Interface variants of a minibinder against the flagellar protein FlgN

The target is the flagellar protein FlgN from Betaproteobacteria: MSTAVSIEKESRAVNRLAEILEQEQSYLISAEMDQMQTLLDEKSRLLQDLSRSSQERYQWLSKAGYAANETGMSDWLKQQSKDALQSAWLTMQQTLVKIKELNRINGMLIHKHFTRNQQLLNTLQGQSEIDHFYGPNGQATSKVRMRSAIIG

The starting design is a 67-residue minibinder: SEREEARRVVEDAIALLREAIAAGPSKQAAVIILLLVKWLWNNYDDLTPEEKDELRDIAAAAKAVLQ

Backbone model:
């Protein structure tokens, strides 16, 4: 079983990632590129930590006889008569929805900056590539990567 | 299909990233390249081993510019 401490640790990492993505967005909007490098290392470490935490949680779910996915986590939570645990999980899921939207917006901003630099490099398609990279809503067209990597 | 469209997006992005890094980017451009490489890595689950190797090489080159 994953403990309440384990879910709290994962939730803190999720909250920190949301903060990093908000800061990333601010730097992208203000074009403060020299400061972006400091966020990249922390963002990478957080994503690695969250991937590890979600893998550990799905291992535990599988060992406890539940599906190693969101359905199994929901089923496991129903068997726990602990409102605080369910509340913490729901709060974390809400933050993950926010992270998904922040990631979508930041991807669009990154693409715009890249397109601007491609114009300086005299590429044929520089200024209208954003729809090709991120699809109509700014996400990878077939996957919710962040949710899959964090939740499993 | 959505999967085939995703494949084309990844292939086109990597080709453009290779051209950008080969052009000898400024430090500002290298940050943008690195941001896009990392975003692709984190947002496409079905990158091939070859694509992962290319993205690693591009990221390393961009990071070297930032040194």
């Amino acid at each position: 079983m994953s403990t309440a401490v384990s879910i709290e640790k994962e939730s803190r990492a999720v909250n920190r990632l949301a903060e990093i993505l908000e800061q990333e967005q601010s730097y992208l909007i203000s074009a403060e590129m020299d400061q972006m490098q400091t966020l990249l290392d922390e963002k990478s470490r957080l994503l690695q930590d969250l991937s590890r935490s979600s893998q550990e949680r799905y291992q535990w779910l599988s060992k406890a006889g539940y599906a190693a996915n969101e359905t199994g986590m929901s089923d496991w939570l129903k068997q726990q008569s602990k409102d605080a645990l369910q509340s913490a999980w729901l709060t974390m899921q809400q933050t993950l929805v926010k992270i998904k939207e922040l990631n979508r917006i930041n991807g669009m901003l990154i693409h715009k900056h890249f397109t601007r630099n491609q114009q300086l490099l005299n590429t044929l398609q520089g200024q209208s590539e954003i729809d090709h990279f991120y699809g109509p809503n700014g996400q990878a067209t077939s996957k919710v990567r962040m949710r899959s990597a964090i939740i499993g | 299909s959505e999967r085939e469209e995703a494949r084309r997006v990844v292939e086109d992005a990597i080709a453009l990233l290779r051209e950008a890094i080969a052009a000898g980017p400024s430090k500002q451009a290298a940050v943008i390249i690195l941001l896009l490489v990392k975003w692709l890595w984190n947002n496409y689950d079905d990158l091939t081993p070859e694509e992962k190797d290319e993205l690693r090489d591009i990221a390393a080159a961009a990071k070297a510019v930032l040194q």

All structures and effects described here come from a structure prediction model rather than from measurement, and real binding may differ.

The first mutant combines V9T in binder helix 1 with N43H in helix 2. The starting design has no reliable placement on the target, so neither Val9 nor Asn43 has an identifiable partner. The mutant scores below the start, which remains the working design. Its placement is also uncertain, leaving no contacts to explain the decline.

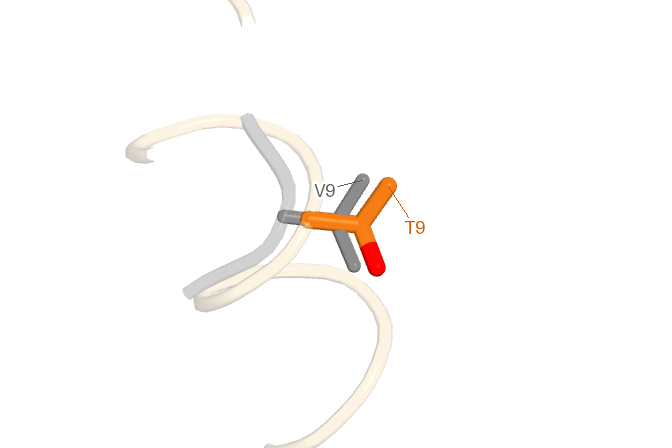
The V9T swap, with the old side chain in gray and the new in orange; target residues, blue in close-ups, are too distant to appear here. Throughout, dashed lines are the polar contacts of just the one model drawn; only those that persist from model to model count as bonds in the text.

N43D alone replaces the neutral amide of binder Asn43, which has no defined contacts, with a carboxylate of similar size. Predicted affinity falls, and the swap is dropped. A negative charge may be unwelcome here, but the complex is too poorly defined to show why.

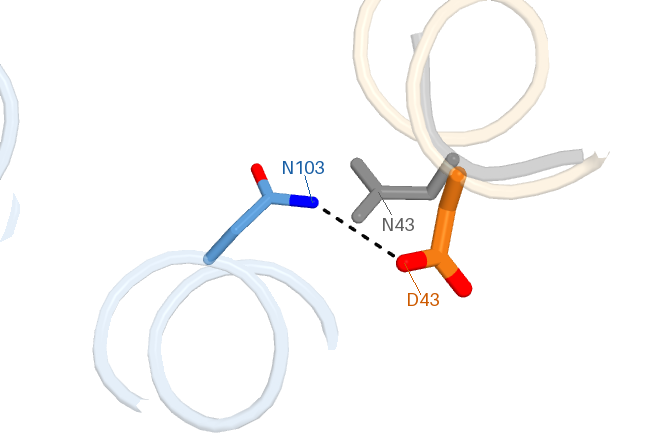
The N43D swap, shown with target Asn103.

A23T puts a branched, hydroxyl-bearing side chain in place of Ala23, another residue of binder helix 1 with no assignable partner. The mutant scores about level with the working design and is not kept. Thr23 makes no consistent contact with the target, which fits the lack of effect.

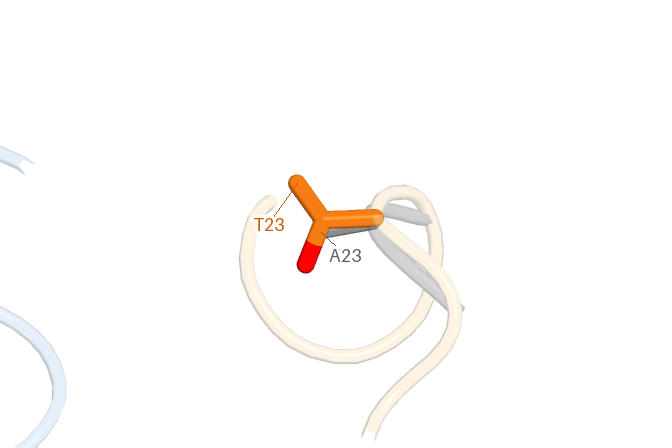
The A23T swap, with no target residue near enough to be drawn.

V9E adds a charge to binder helix 1, while W39Y shrinks an aromatic side chain in helix 2. Neither Val9 nor Trp39 can be placed reliably against the target. Together the swaps are predicted to destabilize the complex, and both are discarded. The binding mode remains unresolved, so the cause cannot be traced.

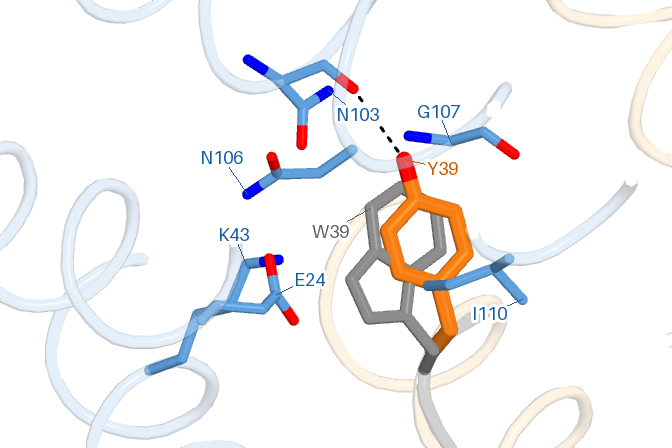
The W39Y swap among target residues including Asn103, Asn106, Gly107 and Ile110.

L16G removes the side chain of Leu16, in binder helix 1, whose contacts are likewise undefined. Predicted affinity rises sharply, and this mutant becomes the working design. The binder now takes a defined position, with Gly16 just grazing target Phe114 and Gln118. Since glycine offers almost nothing to pack against, the likely explanation is that leucine was in the way and its removal lets the helices approach.

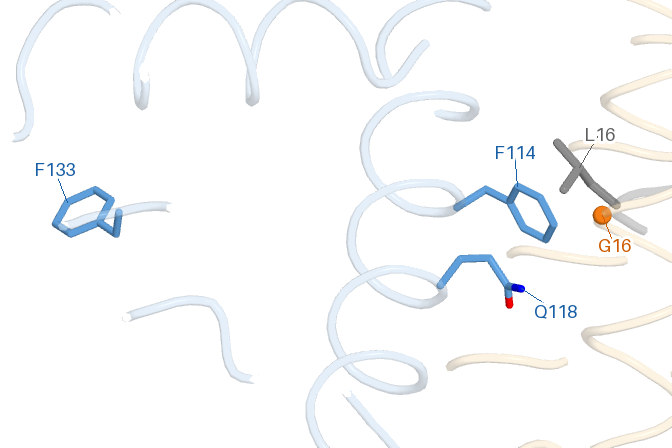
The L16G swap beside target Phe114, Gln118 and Phe133.

One helical turn earlier, A13D replaces binder Ala13, which has no regular partner on the target. The mutant scores above the working design and takes its place. The binder shifts, and Asp13 forms a hydrogen bond with target His111. The carboxylate can reach and pair with the imidazole as a methyl group cannot, which probably accounts for the gain.

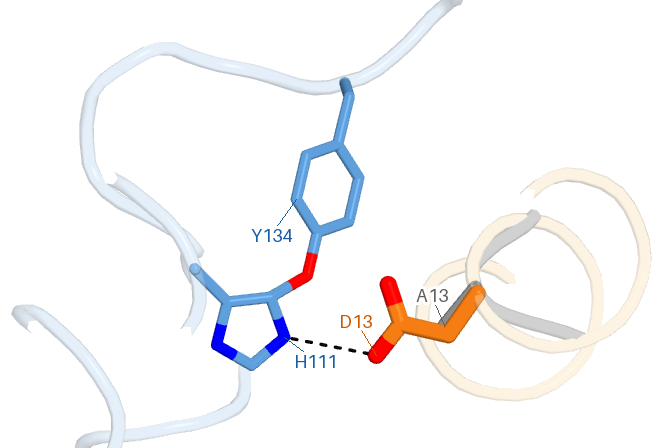
The A13D swap with target His111 and Tyr134.

The next mutant carries A23L and K38R. Binder Ala23 now rests against target Leu121, while Lys38 in helix 2 lies on target Leu40 and hydrogen-bonds to target Ser44. Predicted affinity is essentially unchanged, and neither swap is retained. In a shifted pose, Leu23 reaches target Gln125 as well as Leu121. Arg38 stays on target Leu40, bonds to its backbone and forms a salt bridge with target Asp41. The added contacts may only repay the cost of ordering and desolvating larger side chains.

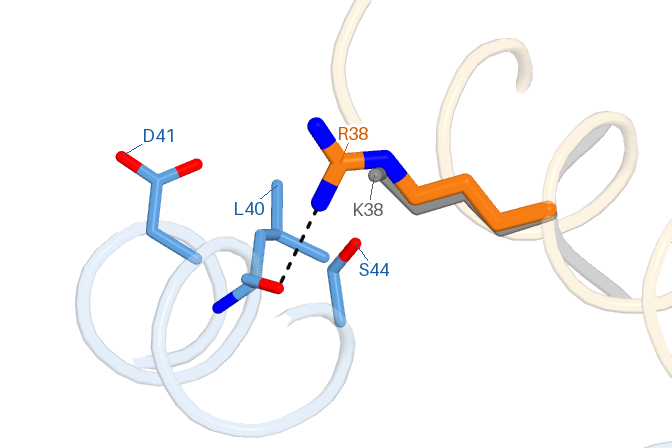
The K38R swap with target Leu40, Asp41 and Ser44.

Q28P and K38D both alter binder helix 2. Gln28 leans on target Met33, and Lys38 contacts target Leu40 and Ser44. The pair is predicted to stabilize the complex and is carried forward. With the binder repositioned, Pro28 keeps the contact with target Met33, and Asp38 stays against target Leu40 while forming a salt bridge with target Lys43. Proline may steady the start of the helix, and an acid may suit the nearby lysine better than another positive charge does, but the two contributions cannot be separated.

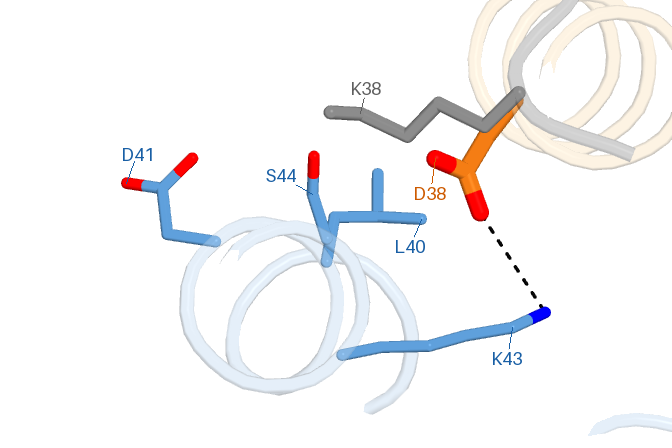
The K38D swap with target Leu40, Asp41, Lys43 and Ser44.

D13K reverses the charge of binder Asp13, the partner of target His111. It comes with L35G in helix 2, where Leu35 sits among target Met36, Leu40 and Ile110. This mutant scores far below the working design and is rejected. The binder adopts a different pose, in which Lys13 pairs with target Asp34 and Gly35 only brushes target Met33. Emptying a hydrophobic cluster and losing the histidine bond are both plausible causes, and the new salt bridge evidently does not compensate.

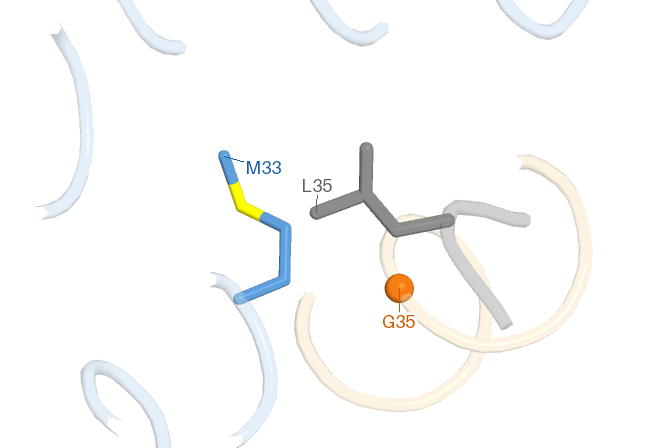
The L35G swap, shown with target Met33.

I32Y and W39Y place two tyrosines on binder helix 2. Ile32 fits against target Met33, His113 and Phe114, while Trp39 covers target Gly107, Ile110 and His111 and hydrogen-bonds to the backbone of target Asn103. Predicted affinity falls, so the working design stands. Tyr32 loses target Phe114, and Tyr39 loses target Ile110 and the backbone bond. The accompanying shift also takes binder Ala23 off target Leu121 and brings binder Asp38 near the like charge of target Glu24. The fit appears poorer overall, though either swap could be responsible.

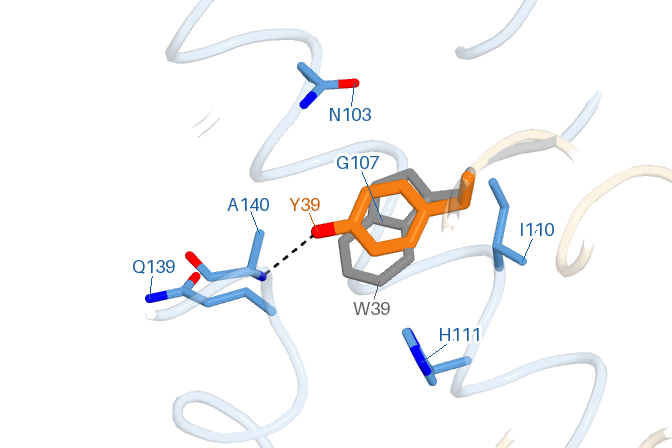
The W39Y swap with target residues including Asn103, Gly107, Ile110 and His111.

A20T enlarges binder Ala20, which meets target Phe114 from helix 1, and W39A removes the indole that spans target Asn103, Gly107, Ile110 and His111. The combination is predicted to destabilize the complex and is set aside. The binder moves, with Thr20 keeping target Phe114 and adding a hydrogen bond to target Gln118, while Ala39 scarcely reaches target Ile110. The lost aromatic surface probably outweighs the new bond, although a cost from threonine is not excluded.

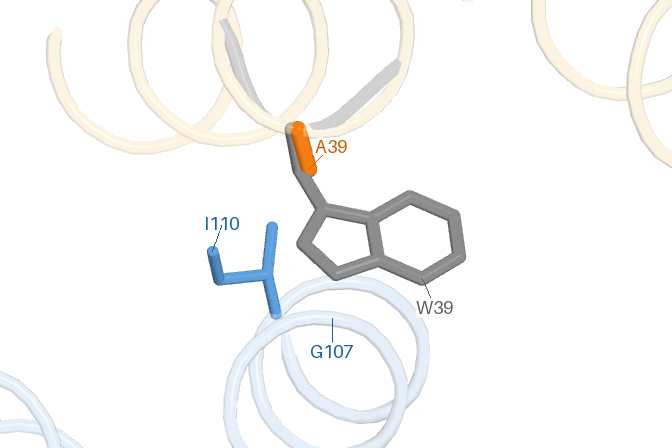
The W39A swap with target Gly107 and Ile110.

In binder helix 3, A59R puts a long, positive side chain at Ala59, which makes no lasting contact with the target. Predicted affinity holds about steady, and the working design keeps alanine. Arg59 hydrogen-bonds to target Ser44, but as the pose adjusts, binder Asp38 loses its salt bridge to target Lys43 and binder Asn43 loses a hydrogen bond to target Asn103. The gain and the losses seem to cancel.

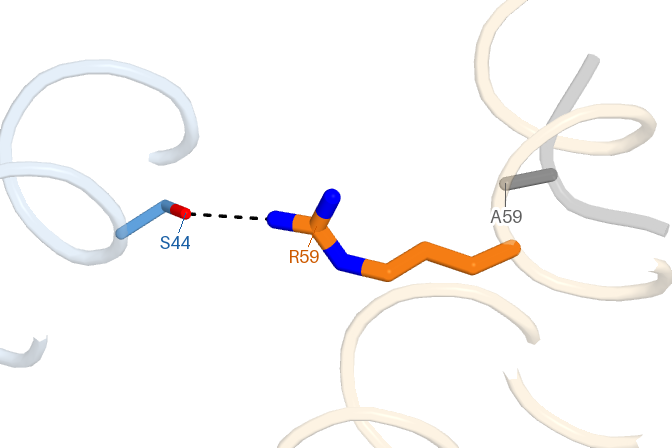
The A59R swap with target Ser44.

N42Q lengthens binder Asn42, which touches target Leu47 from helix 2, and A61S adds a hydroxyl to Ala61, a helix 3 residue with no target partner. The mutant scores on a par with the working design and is not adopted. Gln42 still touches target Leu47, and Ser61 stays out of contact. A shift separates binder Asp38 from target Lys43 and binder Trp39 from target Ile110, suggesting that neither contact is essential.

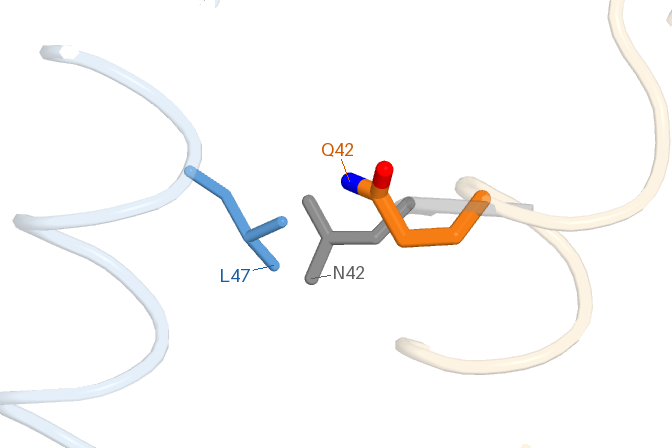
The N42Q swap with target Leu47.

I32Y is next paired with L36V, one turn along binder helix 2. Ile32 contacts target Met33, His113 and Phe114, and Leu36 lies against target Ile110, His111 and Phe114. Predicted affinity falls steeply, and both swaps are dropped. The binder can no longer be placed with confidence. A bulky ring next to a shortened side chain may spoil the fit around target Phe114, but there are no dependable contacts to confirm this.

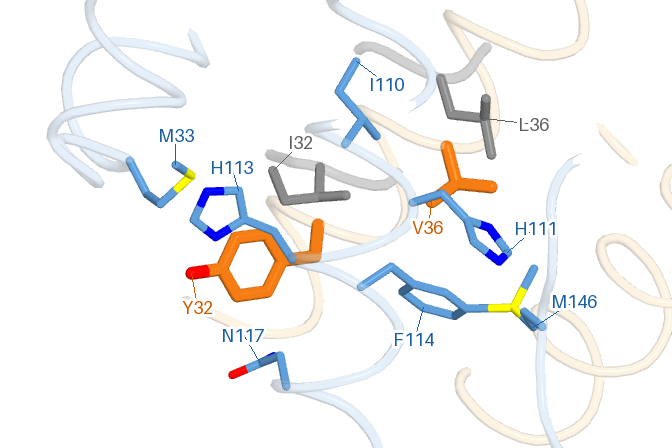
The I32Y and L36V swaps with target residues including Met33, Ile110, His111, His113 and Phe114.

W39P is a single swap at binder Trp39, whose ring lies over target Gly107, Ile110 and His111 and bonds to the backbone of target Asn103. It is predicted to destabilize the complex severely and is discarded. Pro39 has no regular partner, and as the binder shifts, its Leu36 leaves target His111, its Asp38 leaves target Lys43 and its Asn42 leaves target Leu47. Besides removing the ring, proline cannot donate a backbone hydrogen bond, so it probably distorts helix 2 and displaces these neighbors.

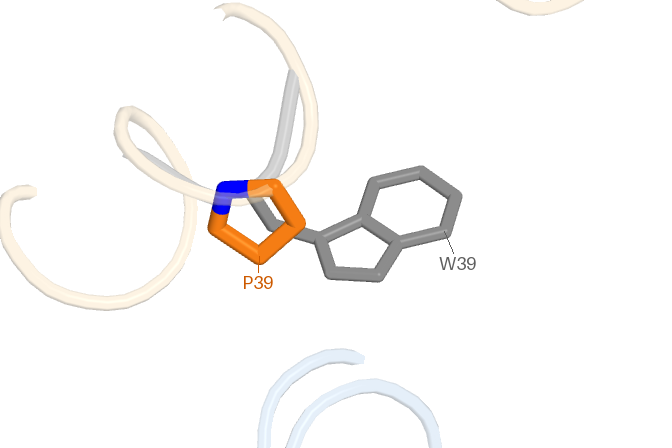
The W39P swap, with no target residue close enough to appear.

L34V shortens binder Leu34, which rests on target Leu40 from helix 2, and is combined with A59R at the noncontacting Ala59. This mutant scores above the working design and replaces it. Val34 keeps target Leu40, while Arg59 only skims target Leu40 and Ser44. Further along helix 3, binder Lys63 gains a salt bridge to target Asp41 and the backbone of binder Leu66 bonds to target Gln37, although binder Asp38 loses its bridge to target Lys43. Because A59R alone makes little difference, the gain appears to need L34V, by itself or with the arginine. The smaller valine may let helix 3 settle closer to the target.

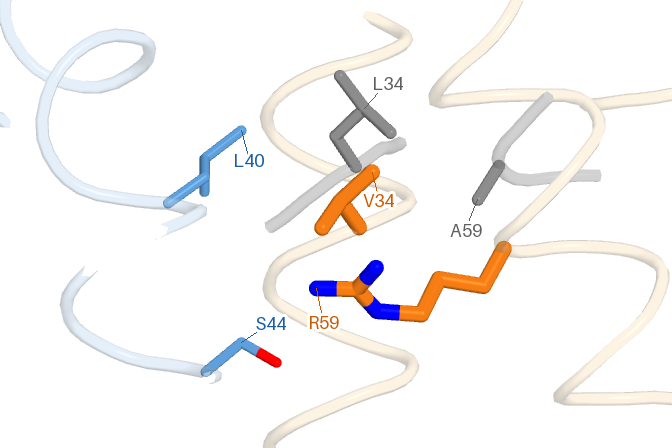
The L34V and A59R swaps with target Leu40 and Ser44.

L36H and N42V change the polarity of two positions in binder helix 2. Leu36 meets target Ile110, His111 and Phe114, and Asn42 rests on target Leu47. Predicted affinity hardly moves, and the working design is unchanged. In an adjusted pose, His36 keeps target Ile110 and Phe114 but not His111, while Val42 makes only glancing contact with target Leu47 and Asn103. Histidine may be large enough to cover much of the surface that leucine does.

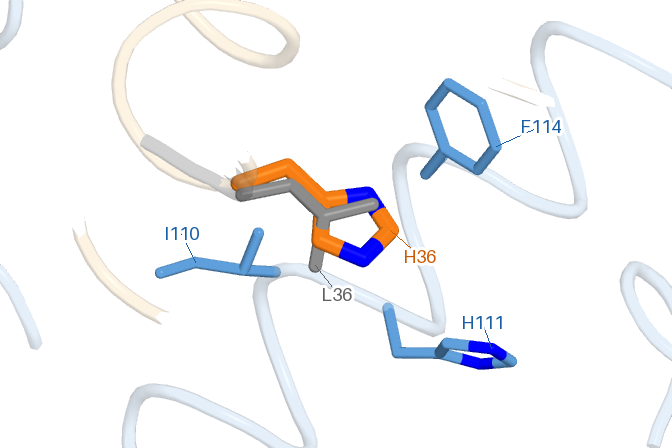
The L36H swap with target Ile110, His111 and Phe114.

A29S adds a hydroxyl to binder Ala29, which just reaches target Asn117 from near the start of helix 2. The swap is predicted neither to stabilize nor to destabilize the complex appreciably, and it is not kept. Ser29 has the same faint contact, so the position probably contributes little with either small side chain.

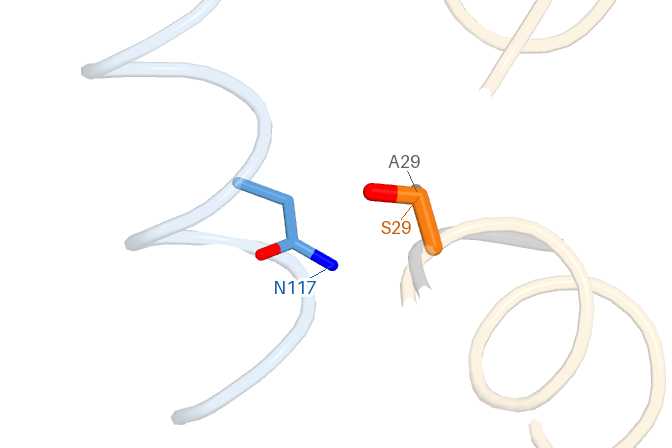
The A29S swap with target Asn117.

V9E and W39Y are paired again, now in the current working design. Binder Val9 has no lasting partner, while Trp39 covers target Gly107 and His111 and bonds to the backbone of target Asn103. The mutant scores about level with the working design, and neither swap is adopted. Glu9 stays out of contact, and Tyr39 keeps target Gly107 and His111 but gives up the hydrogen bond. In this setting the aromatic surface seems to matter more than the bond. The same pair lowers predicted affinity in the starting design, so its effect depends on the rest of the sequence.

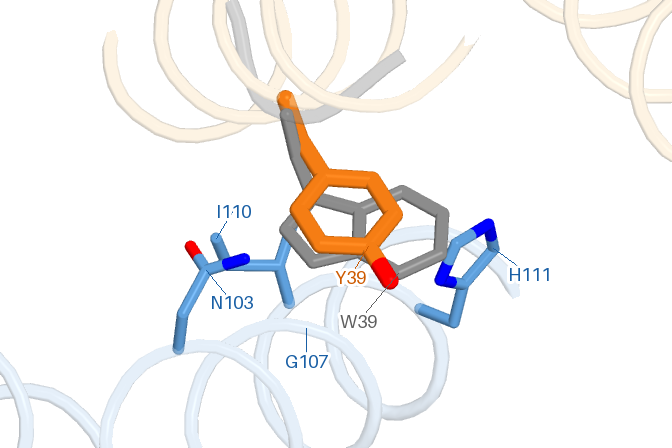
The W39Y swap with target Asn103, Gly107, Ile110 and His111.

The best design overall carries A13D, L16G, Q28P, L34V, K38D and A59R. It scores far above the start, and its interface is predicted with confidence. Its sequence is: SEREEARRVVEDDIAGLREAIAAGPSKPAAVIIVLLVDWLWNNYDDLTPEEKDELRDIRAAAKAVLQ

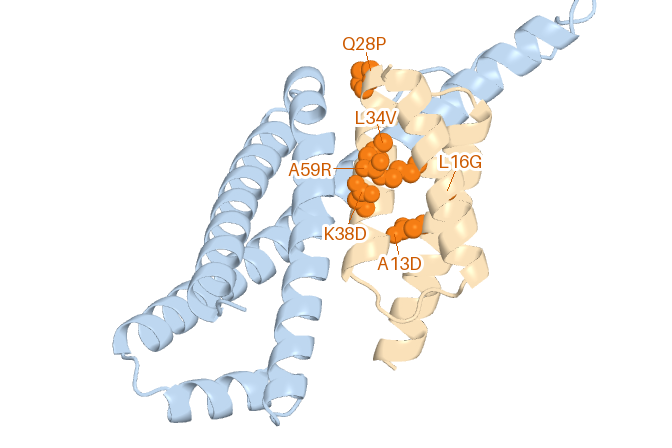
The whole final complex, with the target in pale blue, the binder in pale orange and the side chains that differ from the start as orange spheres.

Against this target, the predictions favor a largely hydrophobic face on binder helix 2. Binder Pro28, Val31, Ile32, Val34, Leu35 and Leu36 together cover target Met33, Met36, Leu40, Ile110 and Phe114 and their neighbors. Aliphatic side chains suit this face, although histidine at binder position 36 is tolerated alongside N42V. Binder position 39 appears to need an aromatic ring over target Gly107 and His111, with tryptophan the safer choice. On binder helix 1, the predictions favor glycine over leucine at position 16, close to where Leu17 and Ala20 meet target Phe114, and aspartate at position 13 to pair with target His111. Binder helix 3 adds polar contacts through Lys63 and the backbone of Leu66, while positions 23, 29, 42 and 61 accept the swaps tried with little effect.

The predictions argue most directly against bulk at binder position 16 and proline at position 39. Tyrosine at position 32 is also best avoided, especially with valine at 36, as are lysine at 13 with glycine at 35 and threonine at 20 with alanine at 39, though these penalties are seen only in pairs. An extra hydrogen bond or salt bridge does not reliably raise predicted affinity, and in these mutants it does not make up for lost packing along helix 2.